The target is a DOMON-like domain-containing protein from Pseudomonadota.

Target sequence: MPAPRVHSFALTPHPATPSRAVRAVGGRVSPVPGGMLVTYVLEGDLDRVRVPETKAPGFADDLWRHTCCEAFVAVRGEPGYCEFNFSPSGEWAVYRFKRPRERQDLDAGCDREALDPHVTVCRSGDRLELDAVMRLDRLSPGCLGAHVRLGLSAVVEDRDGALSYWALRHPLDAPDFHHPEAFALELDEVRD

Starting binder: RAFRLSSDDADELFFLFKLFLRFFKKNDKNPEAREIFKKIFNAIKSSNYEKMLELLKEFFKKFL

Predicted structure:
Amino acid sequence: MPAPRVHSFALTPHPATPSRAVRAVGGRVSPVPGGMLVTYVLEGDLDRVRVPETKAPGFADDLWRHTCCEAFVAVRGEPGYCEFNFSPSGEWAVYRFKRPRERQDLDAGCDREALDPHVTVCRSGDRLELDAVMRLDRLSPGCLGAHVRLGLSAVVEDRDGALSYWALRHPLDAPDFHHPEAFALELDEVRD
Amino acid sequence: RAFRLSSDDADELFFLFKLFLRFFKKNDKNPEAREIFKKIFNAIKSSNYEKMLELLKEFFKKFL
């Protein structure tokens, strides 16, 4: 059977970091020309979640210290991967790694600001939705037409400052979003 | 049946259209974005879902 073009996903909280505020994190992801569109949906008692306030969009480090949605993108047959961080504030980050947690520079000629995922947040009742665009064509032209593995995850900060770590898969006894087995969603190819 | 929009095509169309409306608000003063918006709604009125999908993908590639 052909794979669906829009993939629904559900994240699991790591057993070492249960959440009292959020009952479910999930969403949808779809390839589009040049990249992917993703929506994360957090459901729960959002008054007990620390949701970063809206700020000017732009690159920022350490977004994971607070509530943050994340995507890890690995091209099949190529070493390394990229990490996207999406803050409800509108801030974002993109990093490249040659091996788990081993940073490397973005490709020469890559304009970091062209990777702006245009984070959009919509809150209604007990639901928070975060939308983002991953421009893989601007990140690495070699990813077009390739099979892609995704790791999808989120960090949820509760009102007390406790973090819960949500992912497609948790291969270890402690949270590790960079673990290759956490990249549990495979897409056939990203097209131009 | 197979002559109409498949369930996968309908699902993709609804997801992309929802996101289009959210992202369009950020670009609603841009004349090119407004032109694509107008073309998308014309495609809806004529039930031309293939064209609607094409235009949605053009919007995301061009404005995001």

All structures and binding effects described here are computed, not measured.

E12->Y, in the binder's first helix: a predicted worse binder. The glutamate packs against target R5 and V6 and forms a salt bridge with R5. Tyrosine cannot supply that charge, which may be the problem in this setting, but the variant has no reliable docked pose to inspect. The starting design stays.

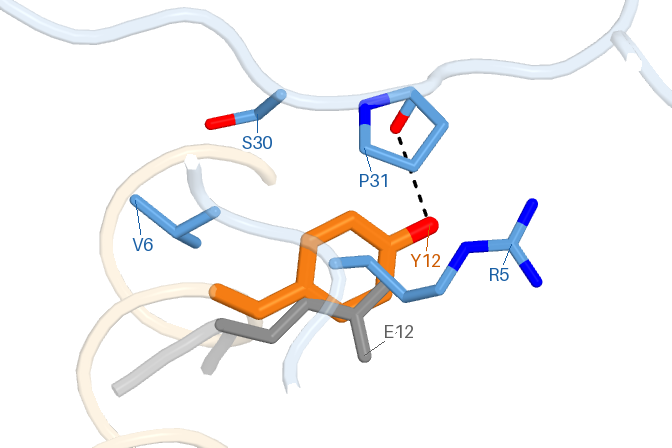
E12->Y near target R5, V6, S30 and P31, with the old side chain gray, the new one orange and target residues blue. Dashes in these pictures mark polar contacts in a single prediction; a bond that most other predictions lack is treated as absent in the text.

If the binder undergoes F3->R, its complex with the target is predicted to form more readily. Position 3 lies in the binder's N-terminal loop, and neither side chain holds a steady contact with the target, so the interface does not explain the gain. R3 is carried forward.

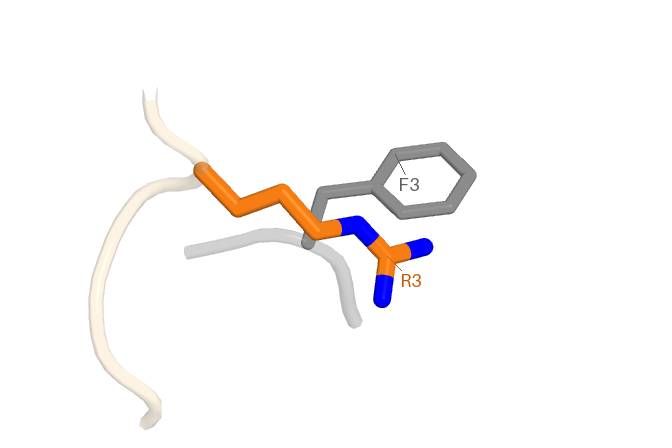
F3->R, with no target residue close enough to be drawn.

D9->E/F15->Y, placed in the best design so far, shifts predicted binding favorably. Both are in helix 1. Binder F15 lies against target V6, R28, S30 and L37. Tyrosine keeps much of that packing, trades L37 for T39, and hydrogen-bonds to the T39 side chain and the backbones of R28 and T39. A ring tipped with a hydroxyl seems well suited to these strands, where polar partners border the packing surface. Meanwhile E9 reaches target P4, where D9 had no lasting contact, and binder E12 stops packing on target R5. The credit cannot be divided, and both replacements are kept.

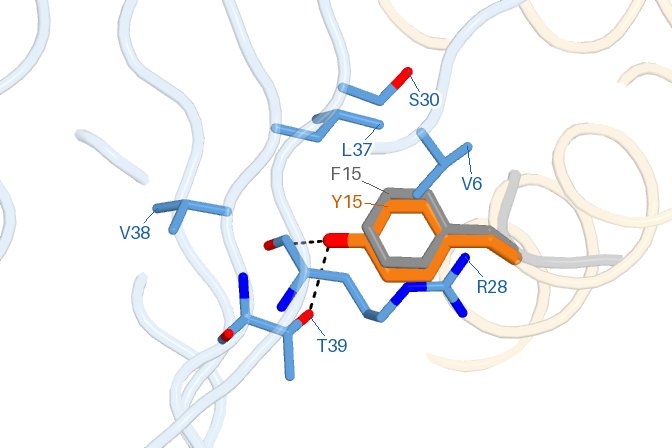
F15->Y among target V6, R28, S30, L37, V38 and T39.

L19->A/F60->Y: a much worse binder, by prediction. Binder L19 in helix 1 and F60 in helix 3 both rest on target L37, and L19 also touches target D131. Shrinking one and making the other more polar plausibly undermines their shared hydrophobic patch, though the variant gives no trustworthy pose and either change could be responsible. Neither is kept.

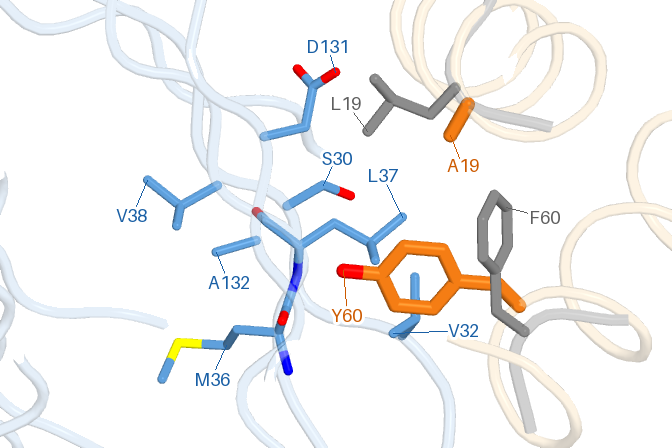
L19->A/F60->Y laid onto the earlier design's pose, near target S30, V32, L37 and D131.

With F23->Y/K57->E, the complex is expected to form more readily. In helix 1, Y23 retains the phenylalanine's packing on target H118 and V133, extends it to T120 and D131, and hydrogen-bonds to the H118 backbone. In helix 3, E57 still lies on target P33, but the reversed charge lets it pair with target R5 and R191, which lysine would repel. Elsewhere, binder R3 picks up target M1, and binder E12 bonds to the backbone of target R5. Both replacements make chemical sense, and they go forward together.

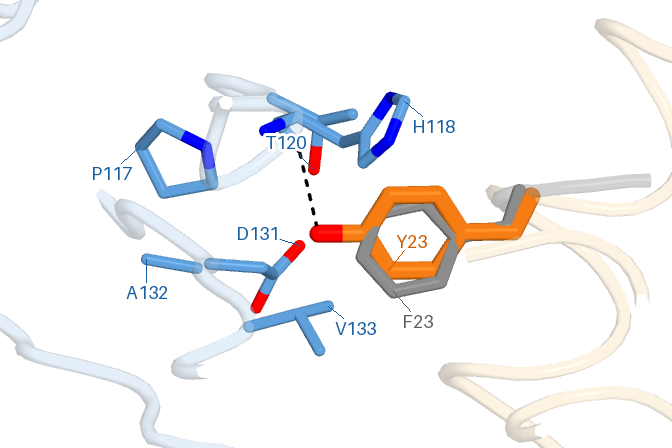
F23->Y beside target H118, T120, D131 and V133.

Introducing E57->M/F60->I shifts predicted binding unfavorably. Methionine packs on target V32 and P33 but gives up the salt bridges to R5 and R191, while isoleucine touches target V32 instead of L37. Binder L16 gains target P4, but the new R3 and E12 contacts disappear, as does Y15's bond to the target T39 backbone. Extra hydrophobic contact apparently does not repay these losses, and the pair is dropped.

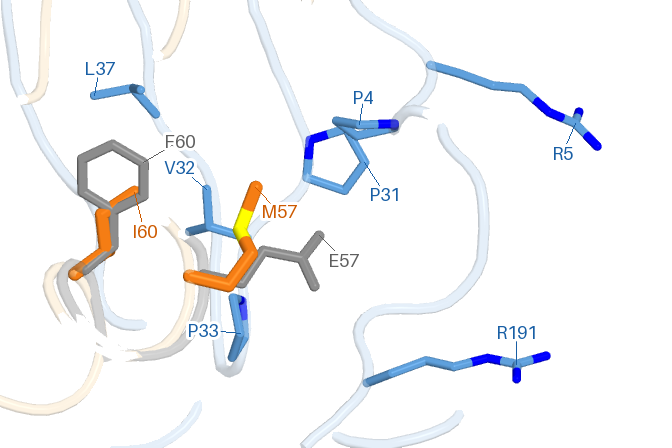
E57->M/F60->I near target R5, V32, P33, L37 and R191.

F60->Y on its own: a far worse predicted binder. The ring leaves target L37 to lie against P33 and R135, hydrogen-bonding to the arginine, and the binder docks differently. The new bond evidently does not compensate for the changed arrangement. This also shows that the earlier double replacement need not have suffered from L19->A alone. F60 stays.

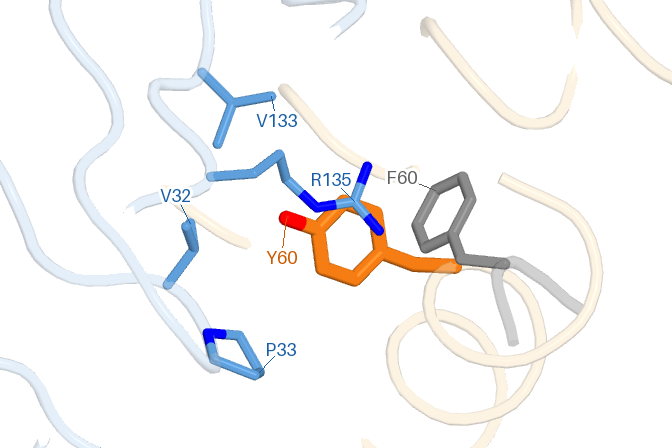
F60->Y with the old binder laid onto the new pose, near target V32, P33, V133 and R135.

If the binder undergoes D11->E/S46->E/K61->R, the complex should form about as readily in the model. In helix 1, D11 has a salt bridge to target R28, whereas the longer E11 only grazes R28 and V6. Position 46, in helix 2, has no stable contact either way. In helix 3, R61 keeps the bond from its backbone to target R135 and packs on P33, but lacks the lysine's salt bridge to target D192. Binder E12 also loses its bond to the target R5 backbone. The contacts do not explain why these losses cost so little, and nothing is carried forward.

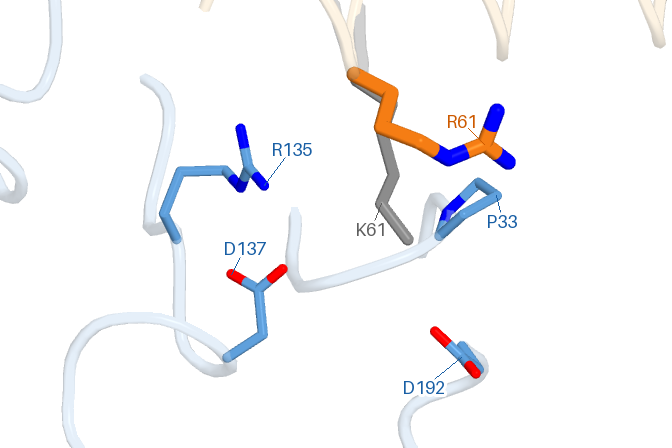
K61->R near target P33, R135, D137 and D192.

D8->E/E12->Y/L53->Q, placed in the best design so far, moves predicted binding in a favorable direction. Y12 gives up the glutamate's interactions with target R5 and spreads over A3, P4, V6 and V32, a nonpolar surface that suits a ring. Binder Y15 regains target L37, and L16 settles against target V32 and L37. Against this, E8 in helix 1 loses the aspartate's contact with target P4, Q53 in helix 3 only brushes the target where leucine packed on P2, and binder R3 leaves target M1.

Since E12->Y alone hurt the starting design, its value seems to depend on context. One possibility is that E57, having brought another acid to this region, makes E12 dispensable, but the accompanying replacements could matter as much. All three are kept.

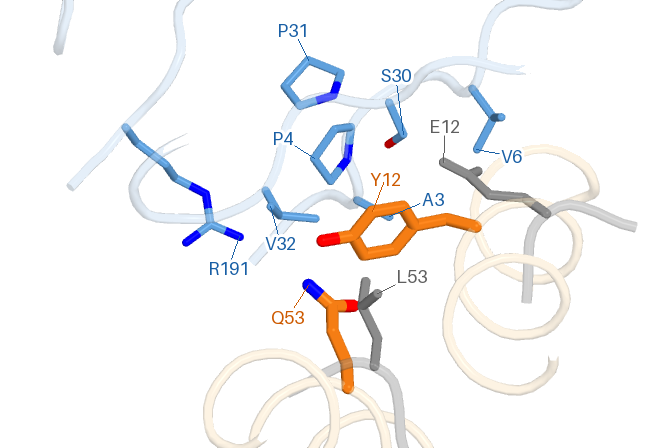
E12->Y/L53->Q near target A3, P4, V6, V32 and R191.

D11->E/F60->Y: a predicted weaker binder. E11 trades the salt bridge with target R28 for packing on V6. Y60 moves from target L37 to V32 and R135, hydrogen-bonding to R135 and the P33 backbone. Binder F20 now touches target L37 and K26 bonds to the target V121 backbone, but binder Y23 loses its bonds to the backbones of target H118 and D131, along with its packing on D131. The new contacts seem a poor exchange, and the pair is set aside.

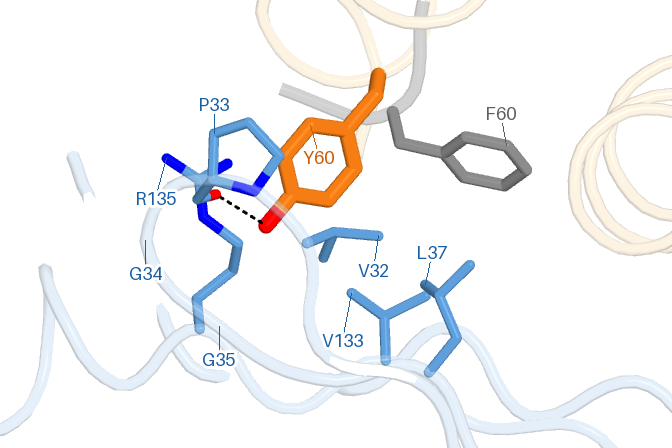
F60->Y near target V32, P33, L37, V133 and R135.

If the best design so far undergoes F60->Y alone, the complex is predicted to form less readily. This time the ring stays on target L37, and its hydroxyl finds no partner there. Binder R22 adds packing on target E129 and the backbone of binder L64 bonds to target R135, yet Y23 again loses both backbone bonds, as well as its packing on target H118. The cost may therefore lie partly in how helix 1 is seated. F60 is retained.

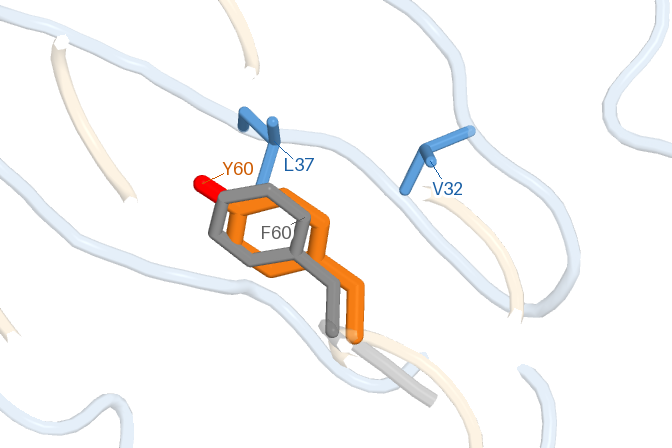
F60->Y beside target V32 and L37.

D11->E/K18->D/F60->Y shifts predicted binding sharply for the worse. E11 again leaves target R28 for V6, and Y60 lies on target L37 and V133. In helix 1, K18 had a salt bridge to target E129, while D18 merely skims R28. Binder L16, R22 and Y23 also lose their respective contacts with target V32, C122 and the H118 backbone. The other two replacements did less harm without K18->D, which points to the charge reversal as the added cost: an acid is a poor match for the target's E129 and D131. None is kept.

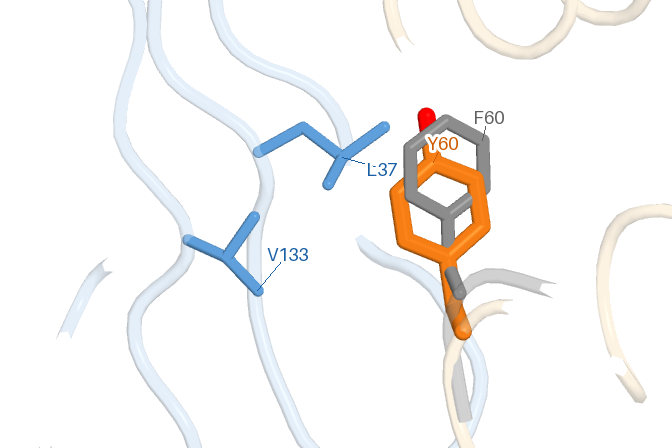
F60->Y beside target L37 and V133.

K51->R/K61->R: essentially no change in predicted binding. Position 51, in helix 3, makes no lasting target contact with either residue. R61 keeps the bond to target R135 and the salt bridge to D192, and adds one to D137. However, it leaves target P33 and brings its positive charge close to R135, so gains and losses may cancel. Both lysines stay.

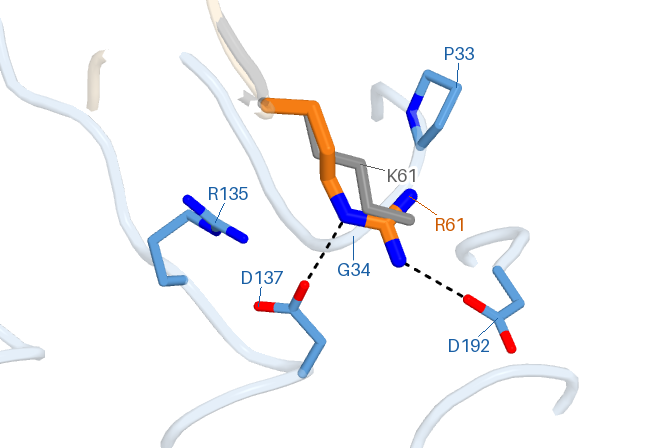
K61->R near target P33, R135, D137 and D192.

With N27->M/F60->Y/K61->R, the complex is expected to form about as readily as before. Position 27, in helix 1, has no steady hold on the target before or after. Y60 stays on target L37, and R61 keeps only the bond from its backbone to target R135. Binder Y23 lets go of target D131 but retains its bond to the H118 backbone. That may be why tyrosine at 60 is tolerated here, although the contacts do not show how its companions would help. The best design so far is unchanged.

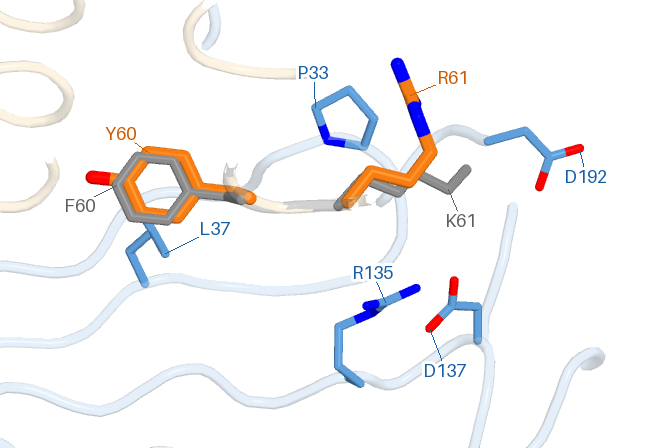
F60->Y/K61->R near target P33, L37, R135, D137 and D192.

A2->R/F60->Y, placed in the best design so far, shifts predicted binding unfavorably. Neither residue at position 2, in the binder's N-terminal loop, engages the target steadily. Y60 rests on target L37 and the backbone of binder L64 bonds to target R135, while binder Y23 loses its packing on target H118 and its bonds to the H118 and D131 backbones. This closely resembles F60->Y alone on the same design, so R2 appears to offer no rescue. Neither is kept.

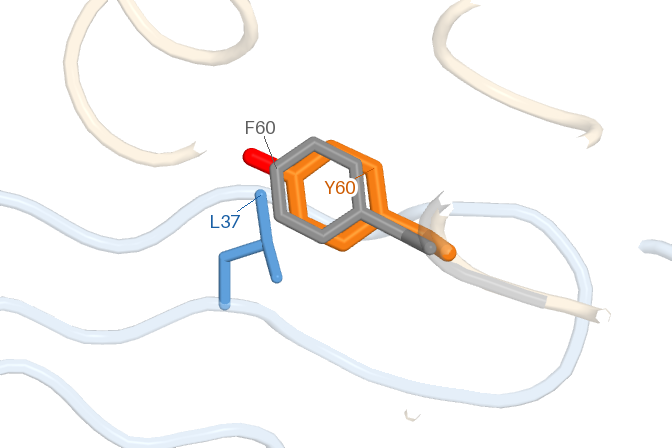
F60->Y beside target L37.

The best design overall comes from the ninth step and carries F3->R/D8->E/D9->E/E12->Y/F15->Y/F23->Y/L53->Q/K57->E. It is predicted to bind far better than the starting design, with a confidently modelled interface.

Final binder: RARRLSSEEADYLFYLFKLFLRYFKKNDKNPEAREIFKKIFNAIKSSNYEKMQELLEEFFKKFL

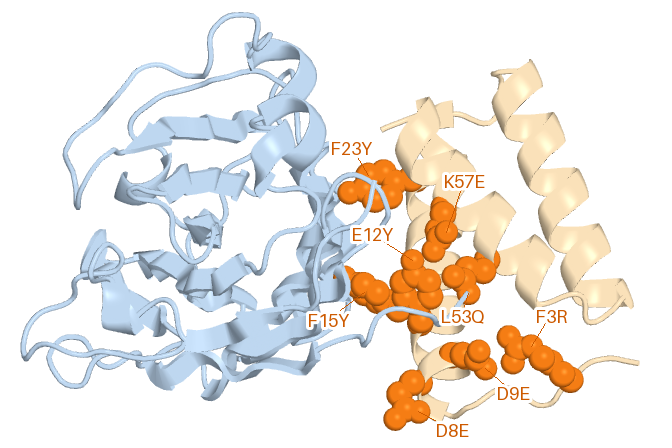
The whole final complex, with the target pale blue, the binder pale orange and the side chains that differ from the start as orange spheres.

The predictions favor a binder whose first and third helices cover target L37 with nonpolar side chains, here L16, L19 and F60, while the terminal L64 rests on target H118 and V133. They favor tyrosine at binder positions 15 and 23, where the ring packs and hydrogen bonds can form to the target backbone, at R28 and T39 for the former and H118 and D131 for the latter. Tyrosine at 12 fits the target's A3, P4, V6 and V32, but is favored only alongside other replacements.

Around this core, the favored designs match the target's charges: binder D11 with target R28, K18 and R22 with the acidic E129 and D131 patch, E57 with R191, and K61 with D192. Arginine at 61 brings no evident benefit, whereas arginine at 3 helps for reasons the contacts do not reveal. The predictions argue against an acid at 18, against the combined loss of E57 and F60, and probably against shrinking L19, though that was never tested alone. Most consistently, they favor keeping phenylalanine at 60, where tyrosine is at best tolerated and often comes at the expense of Y23's hydrogen bonds.